Designing a minibinder against the ribonuclease P protein component

The binder covers a patch of beta sheet on the ribonuclease P protein component from Eubacteriales. Valine, alanine and tyrosine side chains give this surface a largely nonpolar middle, while lysines and an arginine put positive charge around its rim.

Target sequence: MTKFNSVKKNNDFKIIYKNGKVKANNLLVMYVINKENISLDDKDNIMYPLIKDKNNREKNRIGISASKKVGNSVVRHRVTRLLRECFRLNEKKFKYKADIVVVAKKEIYGKEYKEVLSAFLNLCKRHELI

The starting minibinder has 77 residues and meets the target with two helices. Its sequence is: MSIDEELEDLIYYIEHIIDLAEDEFDDFEESIKKVKKSGGSSEELEELKKEFIEMMDLFASQMRSILAQIEEIAEKQ

A model of the two together, with the target as the first chain:
Amino acid sequence: MTKFNSVKKNNDFKIIYKNGKVKANNLLVMYVINKENISLDDKDNIMYPLIKDKNNREKNRIGISASKKVGNSVVRHRVTRLLRECFRLNEKKFKYKADIVVVAKKEIYGKEYKEVLSAFLNLCKRHELI
Amino acid sequence: MSIDEELEDLIYYIEHIIDLAEDEFDDFEESIKKVKKSGGSSEELEELKKEFIEMMDLFASQMRSILAQIEEIAEKQ
Repeated sequence: MTKFNSVKKNNDFKIIYKNGKVKANNLLVMYVINKENISLDDKDNIMYPLIKDKNNREKNRIGISASKKVGNSVVRHRVTRLLRECFRLNEKKFKYKADIVVVAKKEIYGKEYKEVLSAFLNLCKRHELI
Repeated sequence: MSIDEELEDLIYYIEHIIDLAEDEFDDFEESIKKVKKSGGSSEELEELKKEFIEMMDLFASQMRSILAQIEEIAEKQ
């Protein structure tokens, strides 16, 4: 399980935070990098680490973070599981290979799977992932 | 999306930036406390500096994202 609320995070997630297109709604923030737009010929590109490994280049990947304001560790783990499930069931629909970071906002506390899924799909549509 | 809906979503993004900034500074404060407790070696101080520079880079990218969204909204009129 990965957390993205600090600069001590995985380097790939830092790249996505800094370089991804971002859209938000009242429950979630979604950062997206379309990996098909990154040139294999430019190894100096700051985003190159996302595609240098062939397996990573050919898969969709998700990082999930939750604000400390979402709740304690039990609450944040539940939110992470819900979002991972949203991704698992819907990533086959993605129109391009993407690395995404999803941040759960405090308003997600107490929401049911259906509401979380609706918010997730809303941002997927706005990013033209689906 | 209407301009009203786009401005509302920009507010949602700004709320996230505020929450992230609070979390980042809380974590950085904890890093400072750990260095203080261990005596503040040159290596520890250099790691604090690197951590803060990474925070600055992150915040700068978020400010640019806000500007880009404002510009997108303005172009739609």

All structures and outcomes here are computational predictions, and none has been checked by experiment. Each candidate mutates the best design so far and is compared with it, and mutations carry forward only when computed binding goes up.

Candidate 1 is L20I/E24V/D26Q/S31V, all in helix 1. Of the old residues, only Asp26 reaches the target, grazing its Lys68. Computed binding holds level. Gln26 hydrogen bonds to that lysine and binder Gln62 gains hydrogen bonds too, but binder Asp23 and Asp27 lose contacts with Lys68, so gains and losses may cancel.

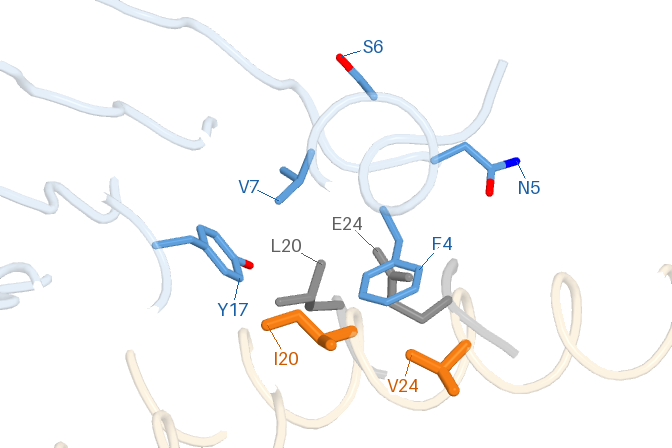
E24V and L20I with target Phe4, Val7 and Tyr17, showing old side chains in gray, new ones in orange and target residues in blue. Throughout, dashed lines are the polar contacts of just the one model drawn; some don't hold up in repeat predictions, and the text doesn't count them.

Candidate 2, Q69F, replaces a helix 2 glutamine that brushes target Val22. Computed binding goes up, and the mutation is kept. Phe69 also meets Val22 only lightly, though a nonpolar ring plausibly suits a valine better than an amide does. Binder Gln62 also settles against target Tyr31, hydrogen bonding to it and to the backbone of target Tyr17.

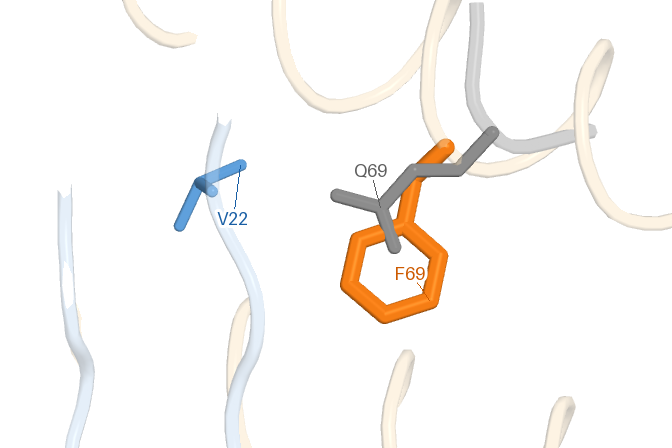
Q69F beside target Val22.

Candidate 3 is Y13Q/D19E/D26E/D27E. Binder Tyr13 rests on target Val22 and Val29, Asp19 forms a salt bridge with target Lys69, and Asp27 forms one with target Lys68, which Asp26 skims. Computed binding goes down. Gln13 hardly reaches the sheet, and both salt bridges vanish, although Glu26 now pairs with Lys68 and Glu19 hydrogen bonds to target Ser67. Lost nonpolar packing is a likely contributor.

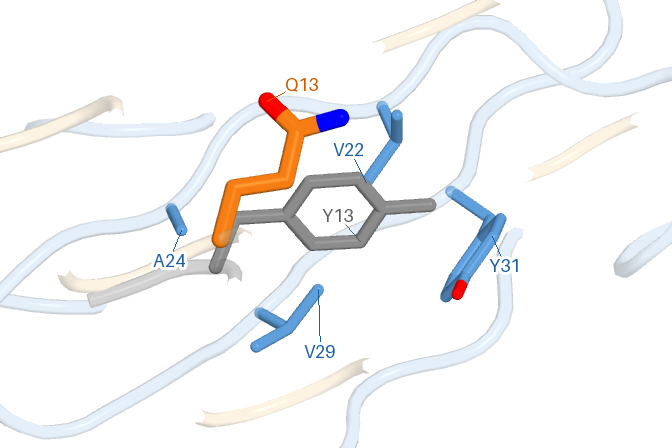
Y13Q with target Val22, Ala24, Val29 and Tyr31.

Candidate 4, Y13H, changes only the tyrosine lying across target Val22 and Val29. Computed binding drops. His13 keeps Val22 but loses Val29, and binder Asp23 loses a hydrogen bond to the backbone of target Lys68. The smaller, more polar ring probably covers the valines less well.

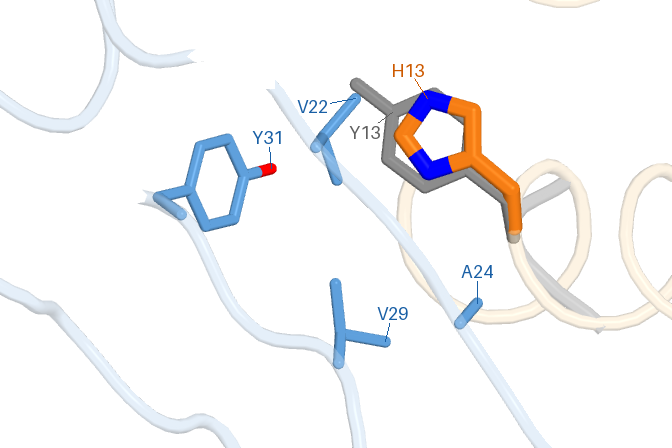
Y13H with target Val22, Ala24, Val29 and Tyr31.

In candidate 5, S65N, the old helix 2 serine only just reaches target Val22. Computed binding rises, making this the best design so far. Asn65 sits firmly against the valine, which suggests that the longer side chain fills a gap.

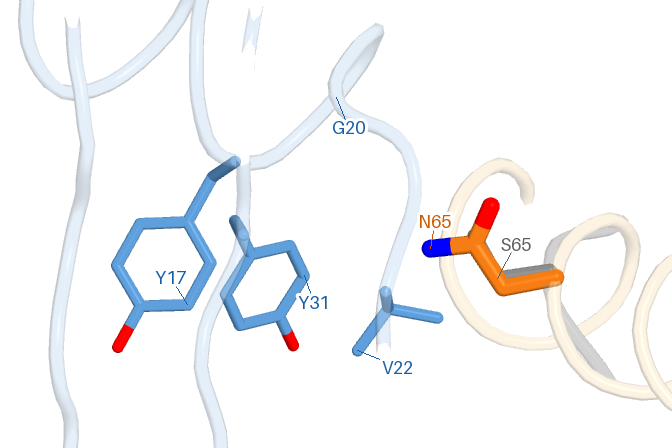
S65N with target Tyr17, Val22 and Tyr31.

Candidate 6, Y13G, removes the side chain that spans target Val22 and Val29. Computed binding falls sharply. The prediction cannot place the binder reliably, so there are no new contacts to read. Glycine presumably leaves the valines uncovered, and its flexibility may also weaken the helix.

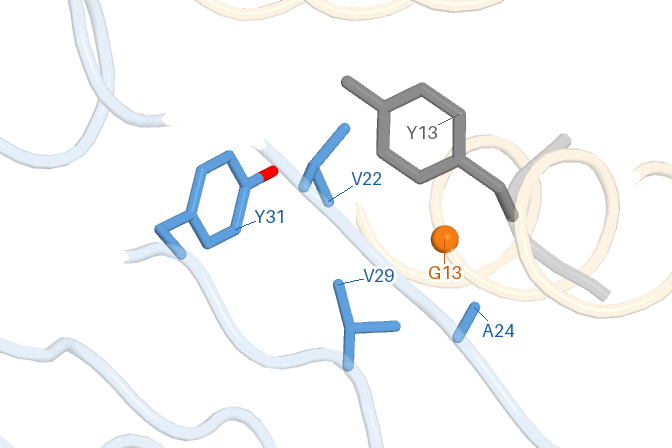
Y13G laid onto the earlier design's pose, with target Val22, Ala24, Val29 and Tyr31.

Candidate 7 is D9E/D23Q. Binder Asp9 lies against target Ala24 and pairs with target Arg126, while Asp23 leans on target Lys68. Computed binding goes up, and both mutations carry forward. Glu9 keeps the old contacts and adds a hydrogen bond to the Ala24 backbone, whereas Gln23 only grazes Lys68. Glutamate's extra reach is a plausible explanation, but the two mutations are not tested apart.

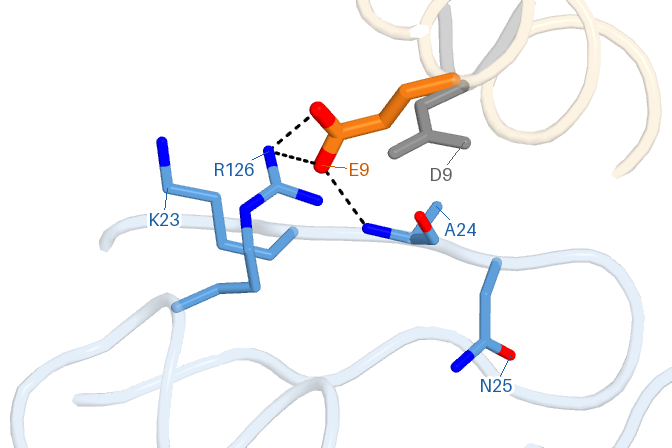
D9E with target Ala24, Asn25 and Arg126.

Candidate 8 is E9Y/E22Q/D26E/Q62V. Binder Glu9 holds target Ala24 and Arg126, Glu22 pairs with target Lys69, Asp26 brushes target Lys68, and Gln62 hydrogen bonds to target Tyr17 and Tyr31. The result is a large drop in computed binding. Tyr9 lies against target Asn25 and Arg126, but the salt bridges and hydrogen bonds of the replaced residues are gone. Removing acids that face a positive rim probably accounts for some of the loss.

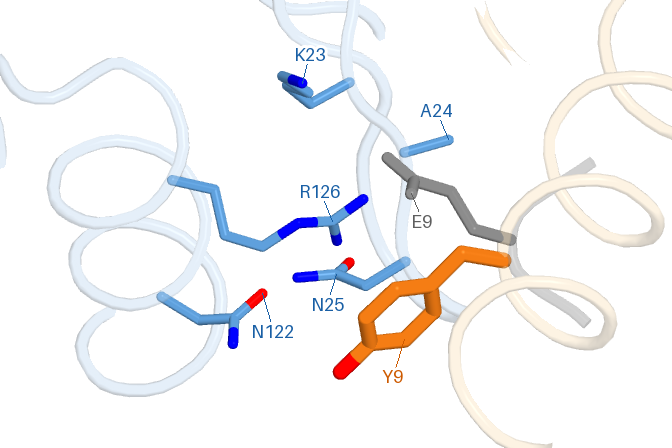
E9Y with target Ala24, Asn25 and Arg126.

Candidate 9 is E9W/Y13I/H16F/D27Q. Binder Glu9 pairs with target Arg126, Tyr13 covers its valines, and Asp27 skims target Lys68. Binder His16 rests on target Val29 and Val103 and hydrogen bonds to target Tyr31. Computed binding goes far down. Phe16 packs broadly but cannot make that hydrogen bond, Trp9 meets Arg126 without a charge, and Ile13 trades Val29 for target Ala24. Nonpolar contact apparently cannot replace the lost polar pairings.

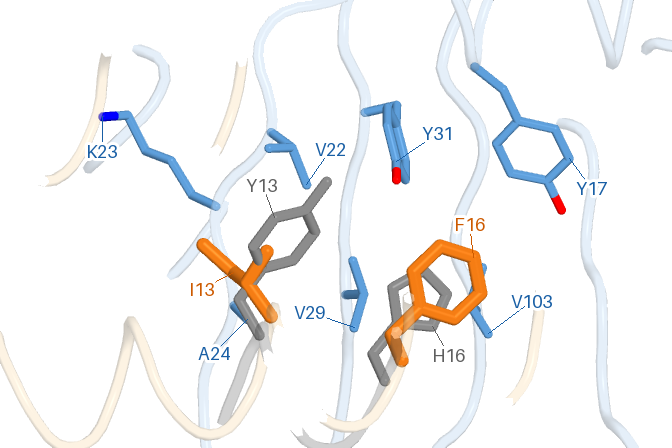
H16F and Y13I with target Tyr17, Val22, Val29, Tyr31 and Val103.

Candidate 10, Y12A/Y13F, alters neighboring tyrosines. Binder Tyr12 lies against target Asn25 and Asn26, and Tyr13 against the valines. Computed binding declines. Ala12 loses the asparagines but keeps a backbone hydrogen bond to target Lys105, and Phe13 still covers both valines. Either the lost ring at 12 or the lost hydroxyl at 13 could be responsible.

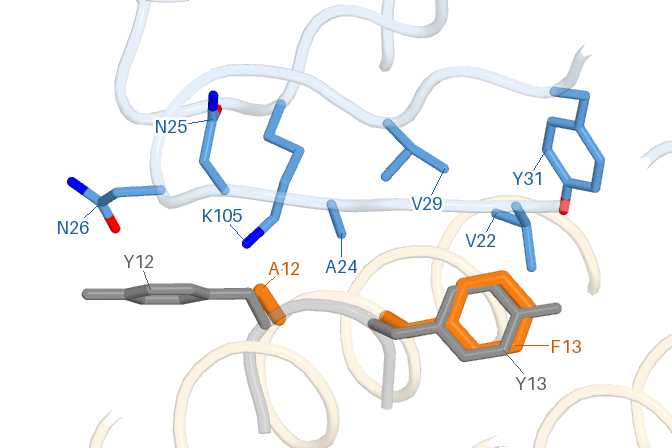
Y13F and Y12A with target Val22, Asn25, Asn26, Val29 and Lys105.

Candidate 11 is L7F/Y12A/L20F/A68G. Binder Tyr12 rests on those same asparagines, Leu20 grazes target Tyr17, and Leu7 and Ala68 make no lasting contact. Computed binding goes up, and all four mutations stay. Phe20 now presses against Tyr17. Binder Tyr13, Asp19 and Gln23 gain hydrogen bonds to target Tyr31, Ser67 and Lys68, respectively, while binder Gln62 loses its contacts. No single mutation can be credited. Still, Y12A is tolerated here, hinting that the missing hydroxyl at 13 hurt candidate 10.

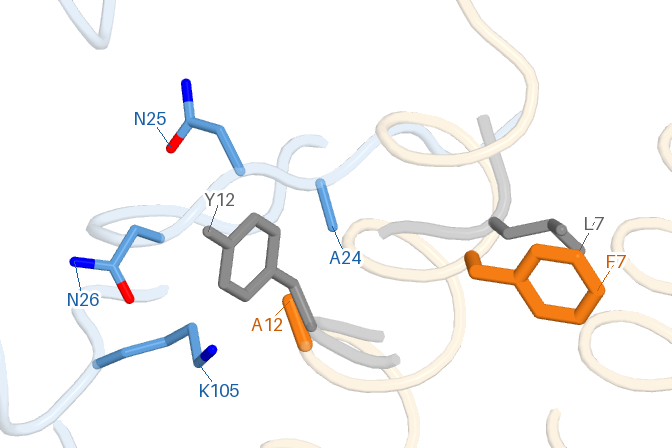
Y12A and L7F with target Asn25, Asn26 and Lys105.

Candidate 12 is D27W/N65M. Binder Asp27 now has no stable partner, while Asn65 sits on target Val22. Computed binding goes down steeply. Met65 reaches both Val22 and target Tyr31, Trp27 finds no partner, and binder Gln23 lets go of target Lys68. Methionine may crowd the site, or the lost negative charge may matter, but the contacts do not settle this.

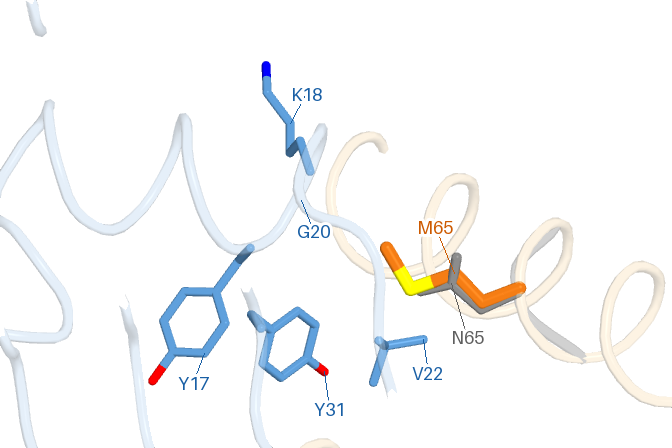
N65M with target Tyr17, Val22 and Tyr31.

Candidate 13, E30D/D57E, exchanges acids at binder Glu30, which is off the interface, and Asp57, which brushes target Lys18. Computed binding is essentially unchanged. Glu57 gains a salt bridge with Lys18, perhaps worth little because water competes for exposed charges.

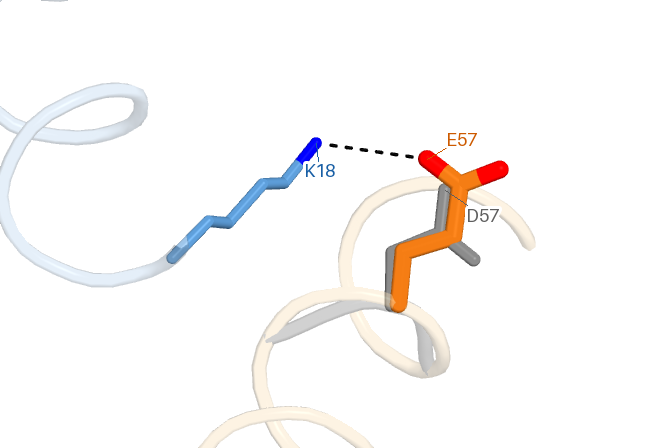
D57E beside target Lys18.

Candidate 14 is E9D/E22D/E51K/E54R. Binder Glu9 holds target Ala24 and Arg126, Glu22 pairs with target Lys69, Glu54 skims target Lys14, and Glu51 has no partner. Computed binding drops a long way. Asp9 keeps its salt bridge but loses the hydrogen bond to the Ala24 backbone, Asp22 loses Lys69, and neither new basic residue engages the target. Shorter acids and added positive charge near a lysine-rich surface could both contribute.

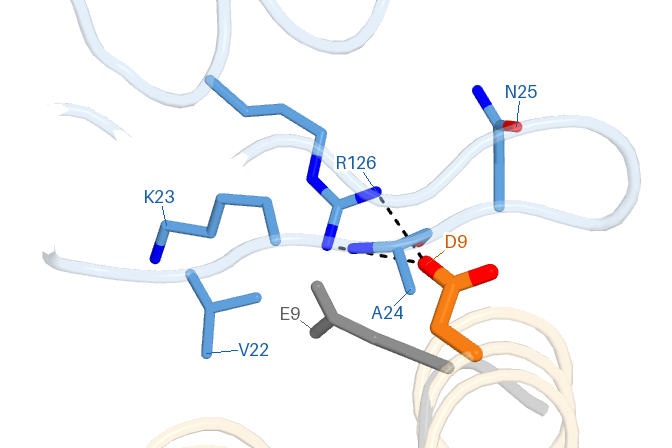
E9D with target Ala24, Asn25 and Arg126.

Candidate 15, S61A, takes the hydroxyl off a serine resting on target Lys18. Computed binding stays about where it was. Ala61 makes the same contact, so the hydroxyl seems dispensable.

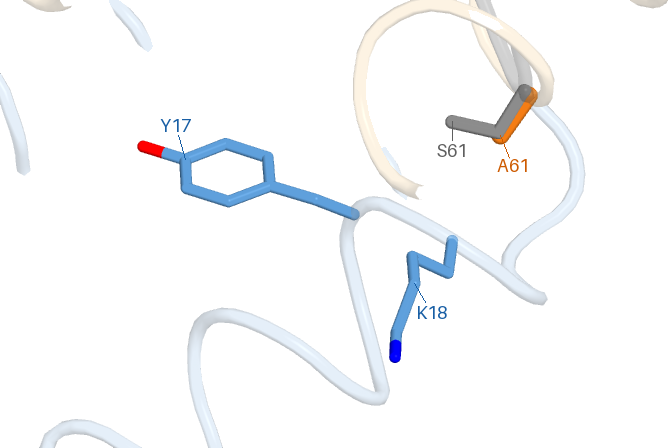
S61A with target Tyr17 and Lys18.

Candidate 16 is M1I/A12V/F28M/F69Y. Binder Met1 lies on target Arg126, Ala12 has its backbone hydrogen bond to target Lys105, Phe69 by now sits against target Val22, and Phe28 is off the interface. Computed binding falls heavily. Val12 touches Lys105 without the hydrogen bond, and Ile1 and Tyr69 make only glancing contacts. These losses may add up, and replacing Phe28 could also disturb the binder's own fold.

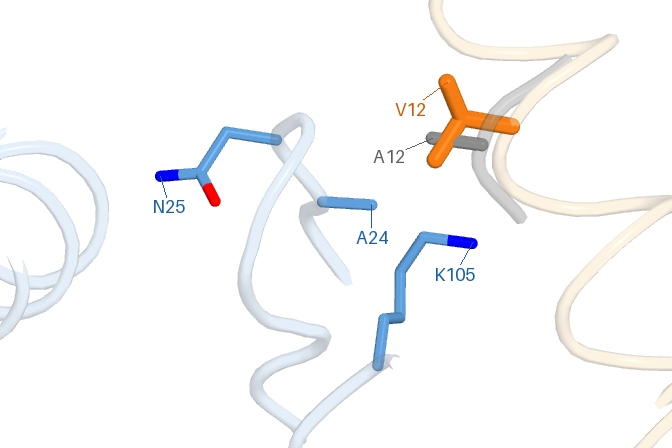
A12V with target Ala24, Asn25 and Lys105.

Candidate 17, E24R/D27E, changes two helix 1 acids with no lasting target contact. Computed binding shows no real change. Neither new residue engages the target, which probably explains why even a charge reversal is tolerated. Binder Gln23 loses its hydrogen bond to target Lys68 at no evident cost.

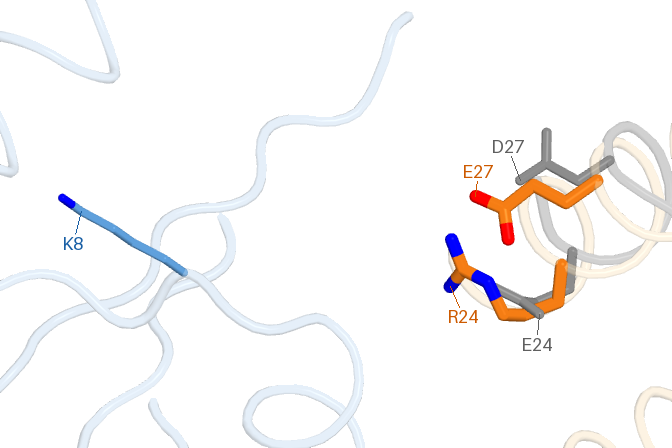
D27E and E24R with target Lys8.

Candidate 18, E29I, replaces another helix 1 glutamate without a target partner. Computed binding holds steady. Ile29 is likewise clear of the target, so its chemistry probably matters little to the interface.

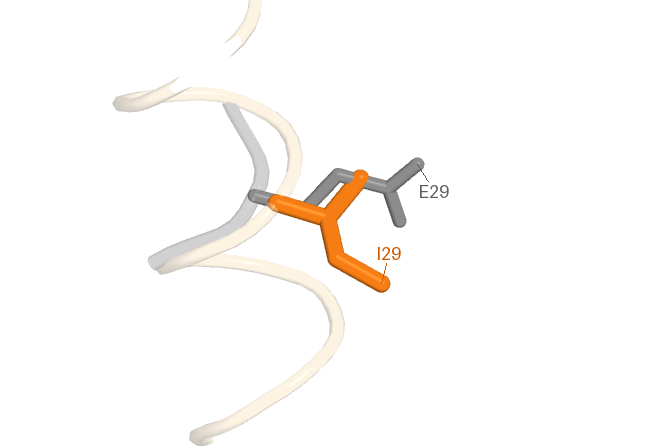
E29I, with no target residue close enough to be drawn.

Candidate 19 is D57E alone, at the aspartate that grazes target Lys18. Computed binding remains level. Glu57 forms the salt bridge seen in candidate 13, while binder Gln23 loses its hydrogen bond to target Lys68. Together, the two candidates suggest that this charge pair adds little.

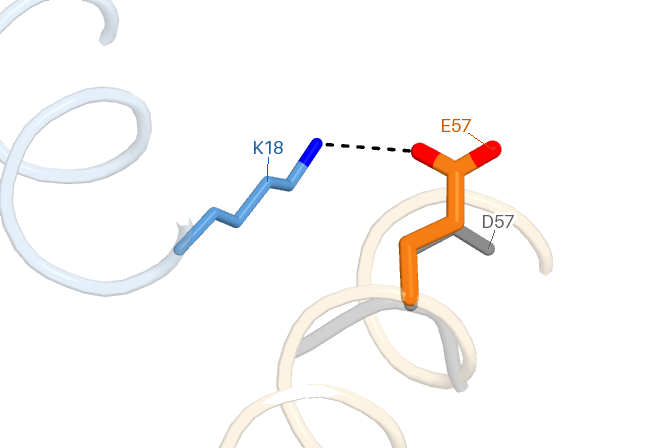
D57E as a single mutation beside target Lys18.

The best design overall is candidate 11, which carries L7F/D9E/Y12A/L20F/D23Q/S65N/A68G/Q69F relative to the start. Its computed binding is far above that of the starting design, and its interface is predicted with confidence.

Final sequence: MSIDEEFEELIAYIEHIIDFAEQEFDDFEESIKKVKKSGGSSEELEELKKEFIEMMDLFASQMRNILGFIEEIAEKQ

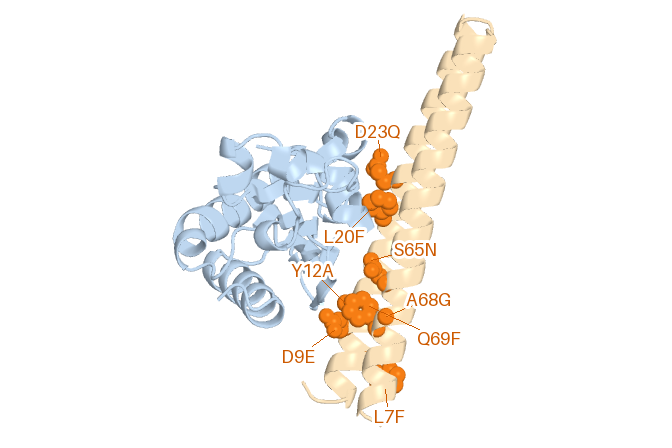
The whole final complex, with the target in pale blue, the binder in pale orange and side chains that differ from the start as orange spheres.

Against this target, the predictions favor a binder that covers the nonpolar sheet while supplying its hydrogen bond partners. The clearest case is binder Tyr13, whose ring spans target Val22 and Val29 and which hydrogen bonds to target Tyr31. Binder His16 offers a similar mix of packing and polarity. Single mutations support binder Asn65 and Phe69 around target Val22, while Phe20 against target Tyr17 is supported only as part of a group.

At the rim, the predictions favor acids of suitable reach: binder Glu9 for target Arg126 and the Ala24 backbone, and binder Asp19 and Glu22 for target Lys69. Binder Glu15 pairs with target Lys105 but is never varied. The best design also keeps binder Met1 on target Arg126, Gln23 on target Lys68 and a small Ala12 beside target Lys105.

Above all, the predictions argue against smaller residues at binder position 13. With less certainty, because the mutations come in groups, they disfavor shortening or neutralizing the glutamates at 9 and 22, adding positive charge at 51 and 54, and placing valine at 12, phenylalanine at 13 or 16, or methionine at 65. The changes tried at binder positions 24, 29, 30, 57 and 61 leave computed binding about the same, even where they add a salt bridge.